User: What is the starting design, and how does it sit on its target, microsporidian ribosomal protein L31e?

Target: MTIIKDYKPLELTLNIRKLTKNDSWRWKTRQAMKRIKKFVLKYYKTEADVVISPELNKEMFKHGMKNPPSKVRVRIEPTVSAKDANRRVFRLSHVVVGSFKGLATEAVVE

Antibody Fv: VH: EVKLHQSGAELVNPGASVKISCKAPGYLSTIPEMEWVKQRPGHGLEWIGEIDLSDGDTNYNEKFKDKATFTADTSSNTAYMQLSSLTSDDSAVYYCAKGPWDYWGQGTTVTVSS VL: DIELTQSPSSMYASLGERVTITCKASQDDLSYFNWFQQKPGKSPKTLIYHDEYLADGVPSRFSGSGSGQDYSLIISSLEFEDMGIYYCLQEGMDIYTFGGGTKLELK

Modelled complex:
Amino acid sequence: MTIIKDYKPLELTLNIRKLTKNDSWRWKTRQAMKRIKKFVLKYYKTEADVVISPELNKEMFKHGMKNPPSKVRVRIEPTVSAKDANRRVFRLSHVVVGSFKGLATEAVVE
Amino acid sequence: EVKLHQSGAELVNPGASVKISCKAPGYLSTIPEMEWVKQRPGHGLEWIGEIDLSDGDTNYNEKFKDKATFTADTSSNTAYMQLSSLTSDDSAVYYCAKGPWDYWGQGTTVTVSS
Amino acid sequence: DIELTQSPSSMYASLGERVTITCKASQDDLSYFNWFQQKPGKSPKTLIYHDEYLADGVPSRFSGSGSGQDYSLIISSLEFEDMGIYYCLQEGMDIYTFGGGTKLELK
Repeated sequence: MTIIKDYKPLELTLNIRKLTKNDSWRWKTRQAMKRIKKFVLKYYKTEADVVISPELNKEMFKHGMKNPPSKVRVRIEPTVSAKDANRRVFRLSHVVVGSFKGLATEAVVE
Repeated sequence: EVKLHQSGAELVNPGASVKISCKAPGYLSTIPEMEWVKQRPGHGLEWIGEIDLSDGDTNYNEKFKDKATFTADTSSNTAYMQLSSLTSDDSAVYYCAKGPWDYWGQGTTVTVSS
Repeated sequence: DIELTQSPSSMYASLGERVTITCKASQDDLSYFNWFQQKPGKSPKTLIYHDEYLADGVPSRFSGSGSGQDYSLIISSLEFEDMGIYYCLQEGMDIYTFGGGTKLELK
């Protein structure tokens, strides 16, 4: 049974190089996608579906399977499944930034 | 419509070789992997392998490792597939695709005379 | 050994009908599933990539779903232009494998 907890939306920078440092060089981007999903679930300490937006998927794969970006800024939107209101879903979208310098994890203001 | 551009149809003798080209317009994608696919009449699609256009790295389906050889000209975004020791089983349409599968070539028909 | 079982191999369906085509893999690795449509004499056209994303220009009546070893392509309301052969592809870690195809015909 899924218990609905009220999670706050966040914006944060993921260090992809660090997340994938021990992963295979040939499939690093695909492994990065898996690591991002695991990171989100560990961060919120729960079980849920993690859905990566098409735009974030394109950004991660823009240089192929071997060359993911070293860092990426994302927004995490906690929500529930459209098909099952008892099932938690975290939706990740890409946040375009000019520099990662000085950026911290921030609560998203509605 | 923007597509990958493949070289024209080939009619070849058994035992010969053929080289198929596939050119991607430079502005379409930063994704370096180019895929090669075989389609025989009545047999569906088979993945032959891929080549990374940025560094020439290749990954072959084991079934095709002794049949196909990939090369690339990274300056022109052109991939090549050479098929060797041709037999009637190699008569097929060959496609290239680039990623992730957003762009397909028009296909190159290879016909090996019996 | 990686096997990809696509079902059905052929089917008839009526206009407006919901159509489901399935692919089942024999093992669950770090893979993506893609779906293609092919018309006679034409190159394959990508419908769904990376399990669930709708390719540009593809009508919203197409969707992909699944997890683990079981993936489906769904056409919510069949249109005349949807006739053709459909293929799934499993992008595995070492090898990409196409399903056997599904020929979709109007009833």

Advisor: All structures and outcomes here come from computation, not experiment. Antibody residues are marked HC (heavy chain) or LC (light chain) and numbered sequentially along each chain; unmarked residues are the target's.

CDR-H1 lies along Lys62 to Met65, while HC Asp52, Asp55 and Asp57 form salt bridges with Lys66, the last also with Arg26. CDR-L1 and CDR-L3 surround the helical Arg30, which pairs with LC Glu91. CDR-L2 meets the stretch from Ile52 to Phe61.

User: What does LC Tyr32Leu + Glu91Tyr + Gly92Gln do?

Advisor: It is predicted to destabilize the complex severely. All three original residues contact Arg30, and the variant has no reliable pose. Disturbing that cluster is a plausible cause, but no single mutation can be blamed.

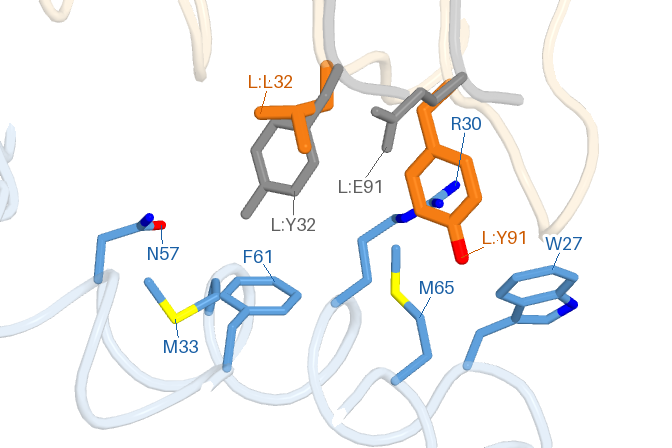
LC Tyr32Leu + Glu91Tyr overlaid on the starting pose near Arg30 and Phe61, with old side chains gray, new ones orange and target residues blue. Each close-up shows one of several predicted models, with close polar atoms joined by dashes; the discussion ignores those that don't recur across predictions.

User: And LC Tyr32Arg, in CDR-L1?

Advisor: This is predicted to diminish binding. The tyrosine rests against Arg30 and Phe61, whereas with arginine the docking becomes uncertain. A positive charge beside Arg30 may be repelled.

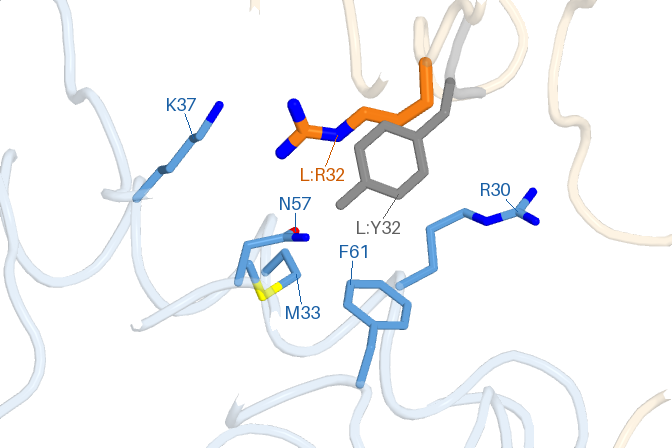
LC Tyr32Arg overlaid on the starting pose near Arg30 and Phe61.

User: What about HC Ile31Tyr + Ser54Lys + Asn59Gln?

Advisor: The combination is predicted to be beneficial and becomes the template for further mutations. The pose shifts, and HC Tyr31 lies against Gly64 where isoleucine met Lys62. In CDR-H2, HC Gln59 gains contact with Arg26, while HC position 54 has no steady partner before or after. The longer side chains may reach the target's loops better, though their contributions cannot be separated.

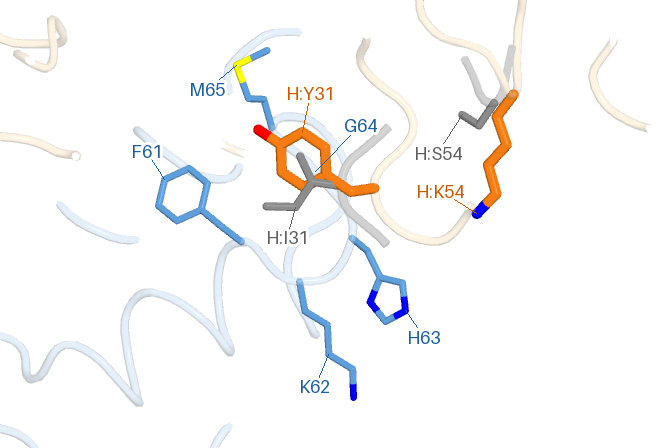
HC Ile31Tyr + Ser54Lys with target residues Phe61 to Met65.

User: How does LC Glu91Met, in CDR-L3, fare?

Advisor: It is predicted to be strongly deleterious. Methionine keeps the backbone hydrogen bond to Arg30 but cannot form the salt bridge. The pose moves, LC Tyr96 loses its hydrogen bond to Arg30, and HC Glu33 stops packing against Gly64 and Met65, so the cost may extend across both chains.

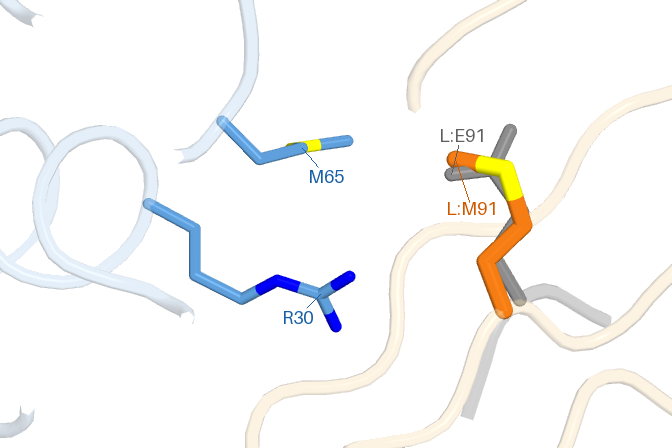
LC Glu91Met with Arg30 and Met65.

User: What happens with LC Leu30Ile + Ser31Leu, in CDR-L1?

Advisor: Predicted binding diminishes sharply. In the template, LC Leu30 touches Gln31 and hydrogen-bonds to Arg30 through its backbone, while LC Ser31 grazes Arg30. The variant cannot be placed reliably; perhaps the altered branching or extra bulk fits poorly against this helix.

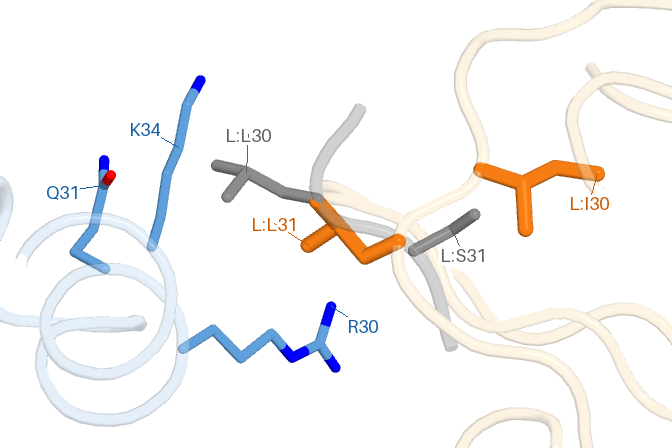
LC Leu30Ile + Ser31Leu overlaid on the template pose near Arg30, Gln31 and Lys34.

User: And LC Tyr32Leu alone?

Advisor: It is predicted to be neutral, so the template stays. Leucine preserves the packing against Arg30 and Phe61 and adds Met65, but LC Glu91 loses its salt bridge to Arg30. Gain and loss may cancel.

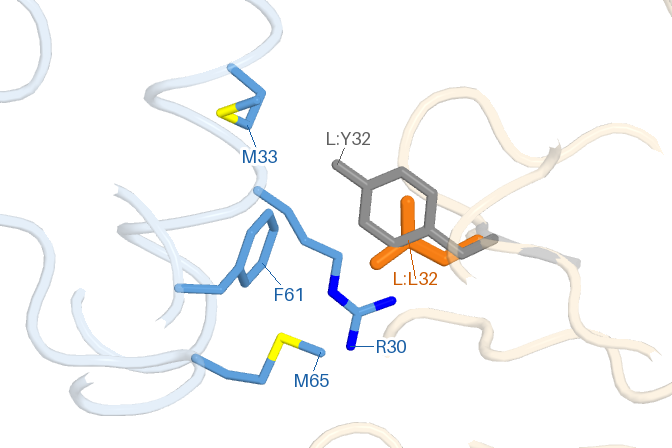
LC Tyr32Leu with Arg30, Phe61 and Met65.

User: What does LC Glu91Met + Met93Arg give?

Advisor: This pair is predicted to stabilize the complex and becomes the template. The salt bridge to Arg30 and the LC Tyr96 hydrogen bond disappear again. LC Arg93 keeps methionine's packing and backbone hydrogen bond with Trp27, and LC Leu30 now reaches that tryptophan too.

Since LC Glu91Met alone is deleterious, the arginine makes the difference in this pairing, possibly because its cation suits the aromatic ring. Whether it would help without LC Met91 is unknown.

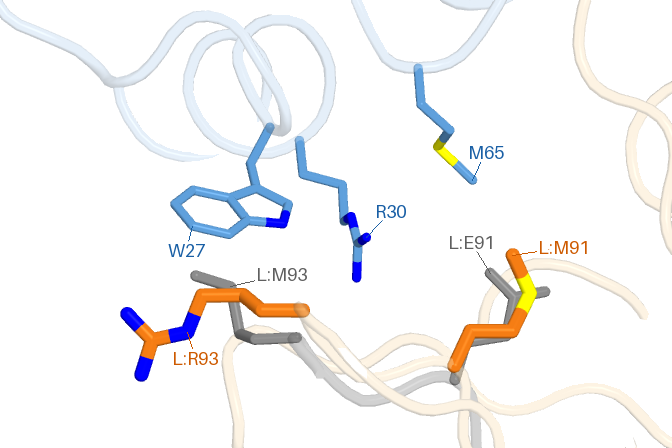
LC Glu91Met + Met93Arg with Trp27, Arg30 and Met65.

User: How about HC Pro32Gly, in CDR-H1?

Advisor: A large destabilization is predicted. Either residue only brushes His63 and Gly64, but the neighbors suffer: HC Thr30 lets go of Lys62 and His63, and HC Tyr31 of Gly64. New contacts elsewhere with Arg26, Lys58 and Lys66 do not compensate. Proline probably holds the loop in a shape that flexible glycine cannot maintain.

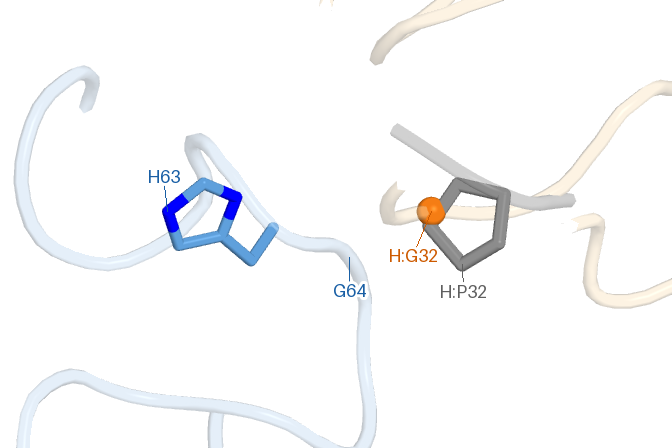
HC Pro32Gly with His63 and Gly64.

User: What of HC Asp57Phe + LC Leu30Phe + LC Tyr49Trp?

Advisor: Together they are predicted to diminish binding greatly. HC Phe57 trades a salt bridge with Arg26 for packing against Trp25 and Arg26. LC Phe30 loses leucine's contacts with Trp27 and Lys34, while LC Trp49, in the framework, leans on Lys58, which tyrosine only skimmed. Hydrogen bonds to Lys62 and Asn57 also go, although LC Asp94 pairs with Arg26. The added rings seem a poor exchange for what is lost.

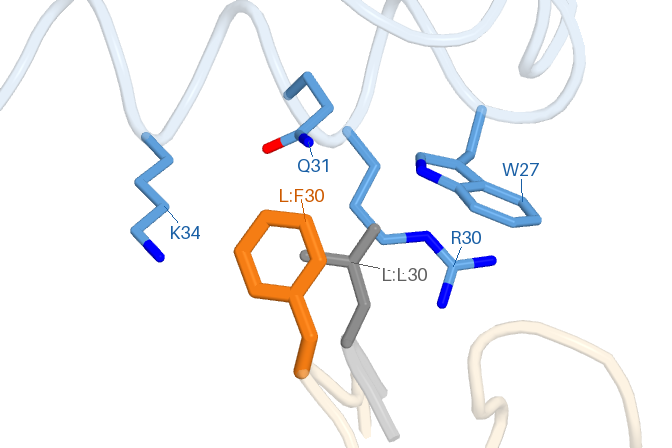
LC Leu30Phe with Trp27, Arg30, Gln31 and Lys34.

User: And LC Arg93Tyr?

Advisor: It is predicted to be highly deleterious. Arginine lies against Trp27 and hydrogen-bonds to it through the backbone; tyrosine yields no dependable pose. Methionine also makes those contacts, suggesting that a long, flexible chain fits here better than a ring.

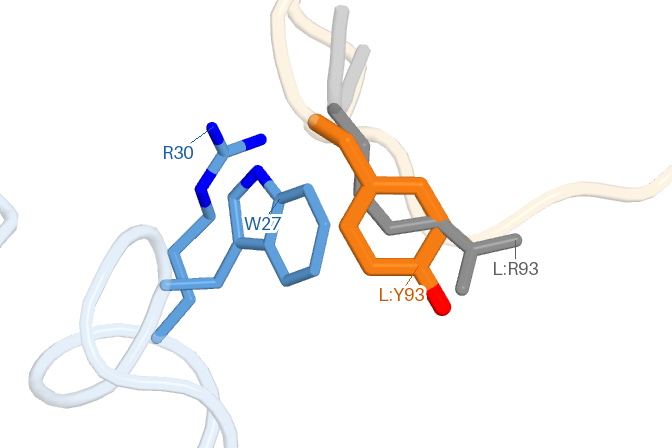
LC Arg93Tyr overlaid on the template pose near Trp27 and Arg30.

User: What follows from HC Tyr31Asn + Lys54Arg + Gln59Asn?

Advisor: Predicted binding is essentially unchanged, and the template is kept. HC Asn31 replaces packing against Gly64 with a backbone-to-backbone hydrogen bond to Lys62. HC Arg54 just reaches His63 and Asn67, and HC Asn59 loses Arg26. Meanwhile HC Pro32 settles against His63 and HC Asp57 pairs with Lys66, perhaps balancing the losses.

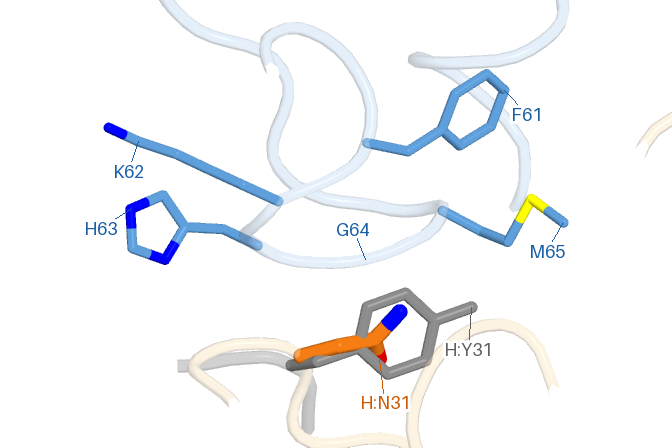
HC Tyr31Asn with Lys62, His63 and Gly64.

User: How does HC Tyr31Phe + LC Gly92Asn do?

Advisor: The complex is predicted to be much less stable. The template's HC Tyr31 contacts Gly64, and the LC Gly92 backbone hydrogen-bonds to Arg30, but the variant's placement is uncertain. A side chain at LC position 92 might distort that backbone, though the missing tyrosine hydroxyl could also matter.

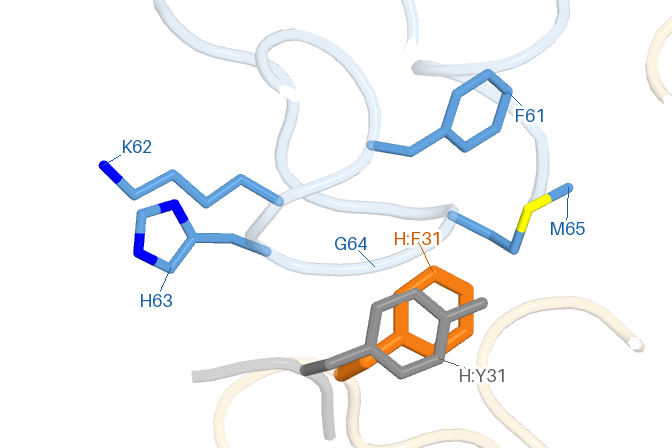
HC Tyr31Phe with target residues Phe61 to Met65.

User: What about HC Thr30Ser, in CDR-H1?

Advisor: The prediction is neutral, and threonine stays. It hydrogen-bonds to the Lys62 backbone and packs against His63, whereas the smaller serine makes only glancing contact. Those interactions appear dispensable on their own.

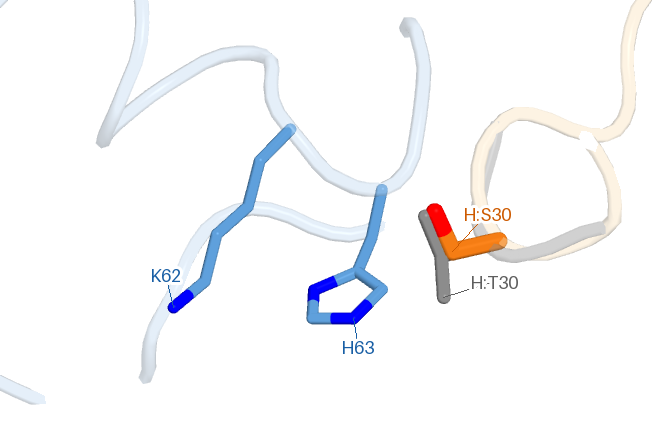
HC Thr30Ser with Lys62 and His63.

User: And LC Tyr32Leu on the current template?

Advisor: Here it is predicted to boost binding, and it is carried forward. Leucine again keeps Arg30 and Phe61 and adds the hydrophobic Met65. HC Pro32 gains packing against His63, while HC Thr30 loses its hydrogen bond to Lys62. With LC Met91 in place, that position has no salt bridge to lose, which may explain why a previously neutral mutation now helps.

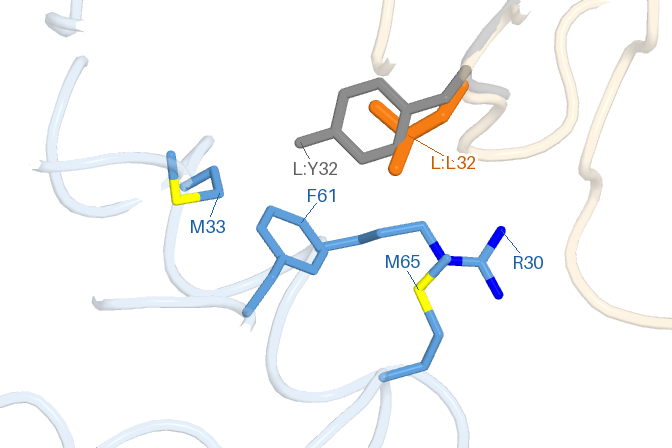
LC Tyr32Leu with Arg30, Met33, Phe61 and Met65.

User: What does HC Tyr31Asn + LC Asp56Gln + LC Tyr96Arg do?

Advisor: It is predicted to destabilize the complex. HC Asn31 again swaps Gly64 for the Lys62 backbone. In CDR-L2, LC Gln56 gives up the salt bridge to Lys58, which pairs with HC Asp102 instead. LC Arg96, like tyrosine, hardly meets Met65, yet LC Met91 and LC Gly92 lose their backbone hydrogen bonds to Arg30. The added positive charge may unsettle that site, but its effect is not isolated.

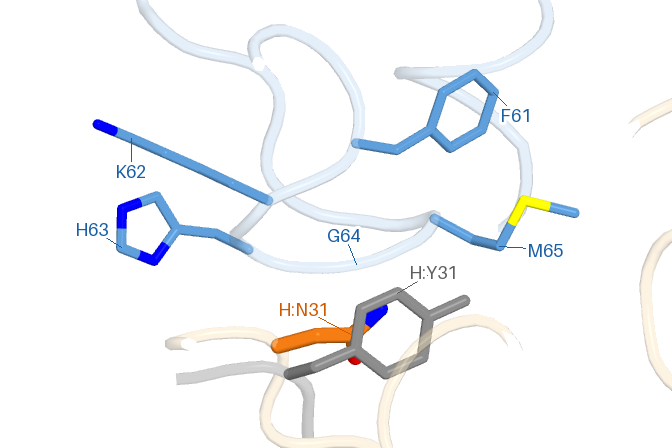
HC Tyr31Asn with target residues Phe61 to Met65.

User: How about HC Glu33Pro + LC Leu32Trp + LC Tyr53Met?

Advisor: This variant is predicted to be severely deleterious. In the template, HC Glu33 hydrogen-bonds to the Met65 backbone, LC Tyr53 to the Ile52 backbone, and LC Leu32 nestles among Arg30, Phe61 and Met65. No trustworthy pose emerges for the variant. Losing those polar side chains could be responsible, as could crowding by tryptophan.

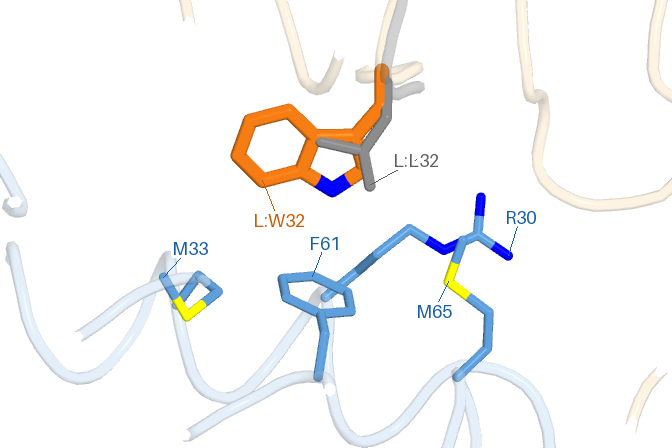
LC Leu32Trp overlaid on the template pose near Arg30, Phe61 and Met65.

User: And HC Tyr31Arg + HC Thr58Ser + LC Tyr49Arg?

Advisor: Binding is predicted to diminish steeply. Beforehand, HC Tyr31 rests on Gly64, HC Thr58 grazes Arg26, and LC Tyr49 skims Pro54, Asn57 and Lys58. The new contacts are too uncertain to explain the result, although arginines near Lys58 and Lys62 could be repelled.

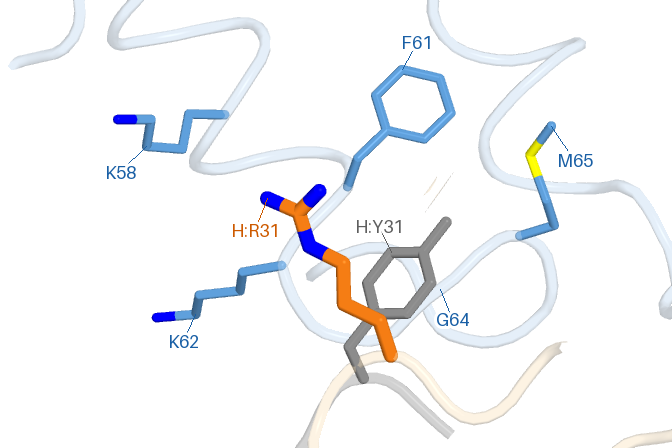
HC Tyr31Arg with Lys58, Lys62 and Gly64.

User: Which design comes out best overall?

Advisor: The one carrying HC Ile31Tyr + Ser54Lys + Asn59Gln and LC Tyr32Leu + Glu91Met + Met93Arg. It is predicted to bind far better than the starting design, with a confidently modelled interface.

Its sequence: VH: EVKLHQSGAELVNPGASVKISCKAPGYLSTYPEMEWVKQRPGHGLEWIGEIDLKDGDTQYNEKFKDKATFTADTSSNTAYMQLSSLTSDDSAVYYCAKGPWDYWGQGTTVTVSS VL: DIELTQSPSSMYASLGERVTITCKASQDDLSLFNWFQQKPGKSPKTLIYHDEYLADGVPSRFSGSGSGQDYSLIISSLEFEDMGIYYCLQMGRDIYTFGGGTKLELK

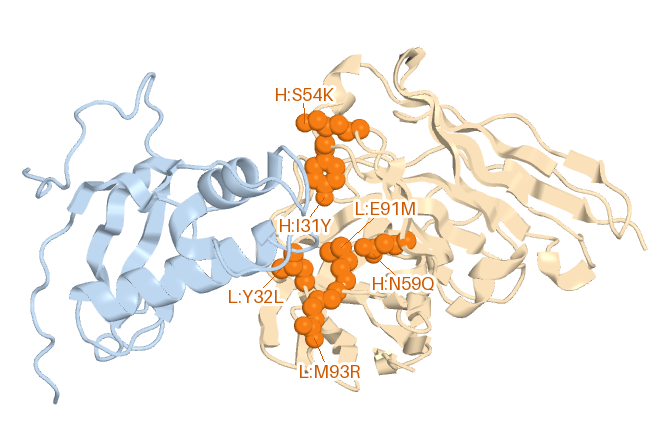
The whole final complex, with the target pale blue, the antibody pale orange and side chains that differ from the start as orange spheres.

User: What does this target want from a binder?

Advisor: The predictions favor acidic partners for much of its basic surface: HC Asp52 and HC Asp55 for Lys66, HC Asp57 for Arg26, and LC Asp56 for Lys58. Arg30 can instead be held by backbone hydrogen bonds from LC Leu30, Met91 and Gly92, provided the methionine comes with LC Arg93 against Trp27. In that setting, a medium-sized hydrophobic leucine at LC position 32 suits Phe61 and Met65.

They also favor a rigid HC Pro32, and the best design retains HC Glu33 and LC Tyr53 as hydrogen-bonding partners for the target's backbone. HC position 30 tolerates serine. The changes to avoid are glycine at HC position 32, arginine at LC position 32, tyrosine at LC position 93 and LC Glu91Met alone. Less certainly, because those mutations come in groups, the predictions disfavor extra bulk around Arg30 and added positive charge facing Lys58 or Lys62.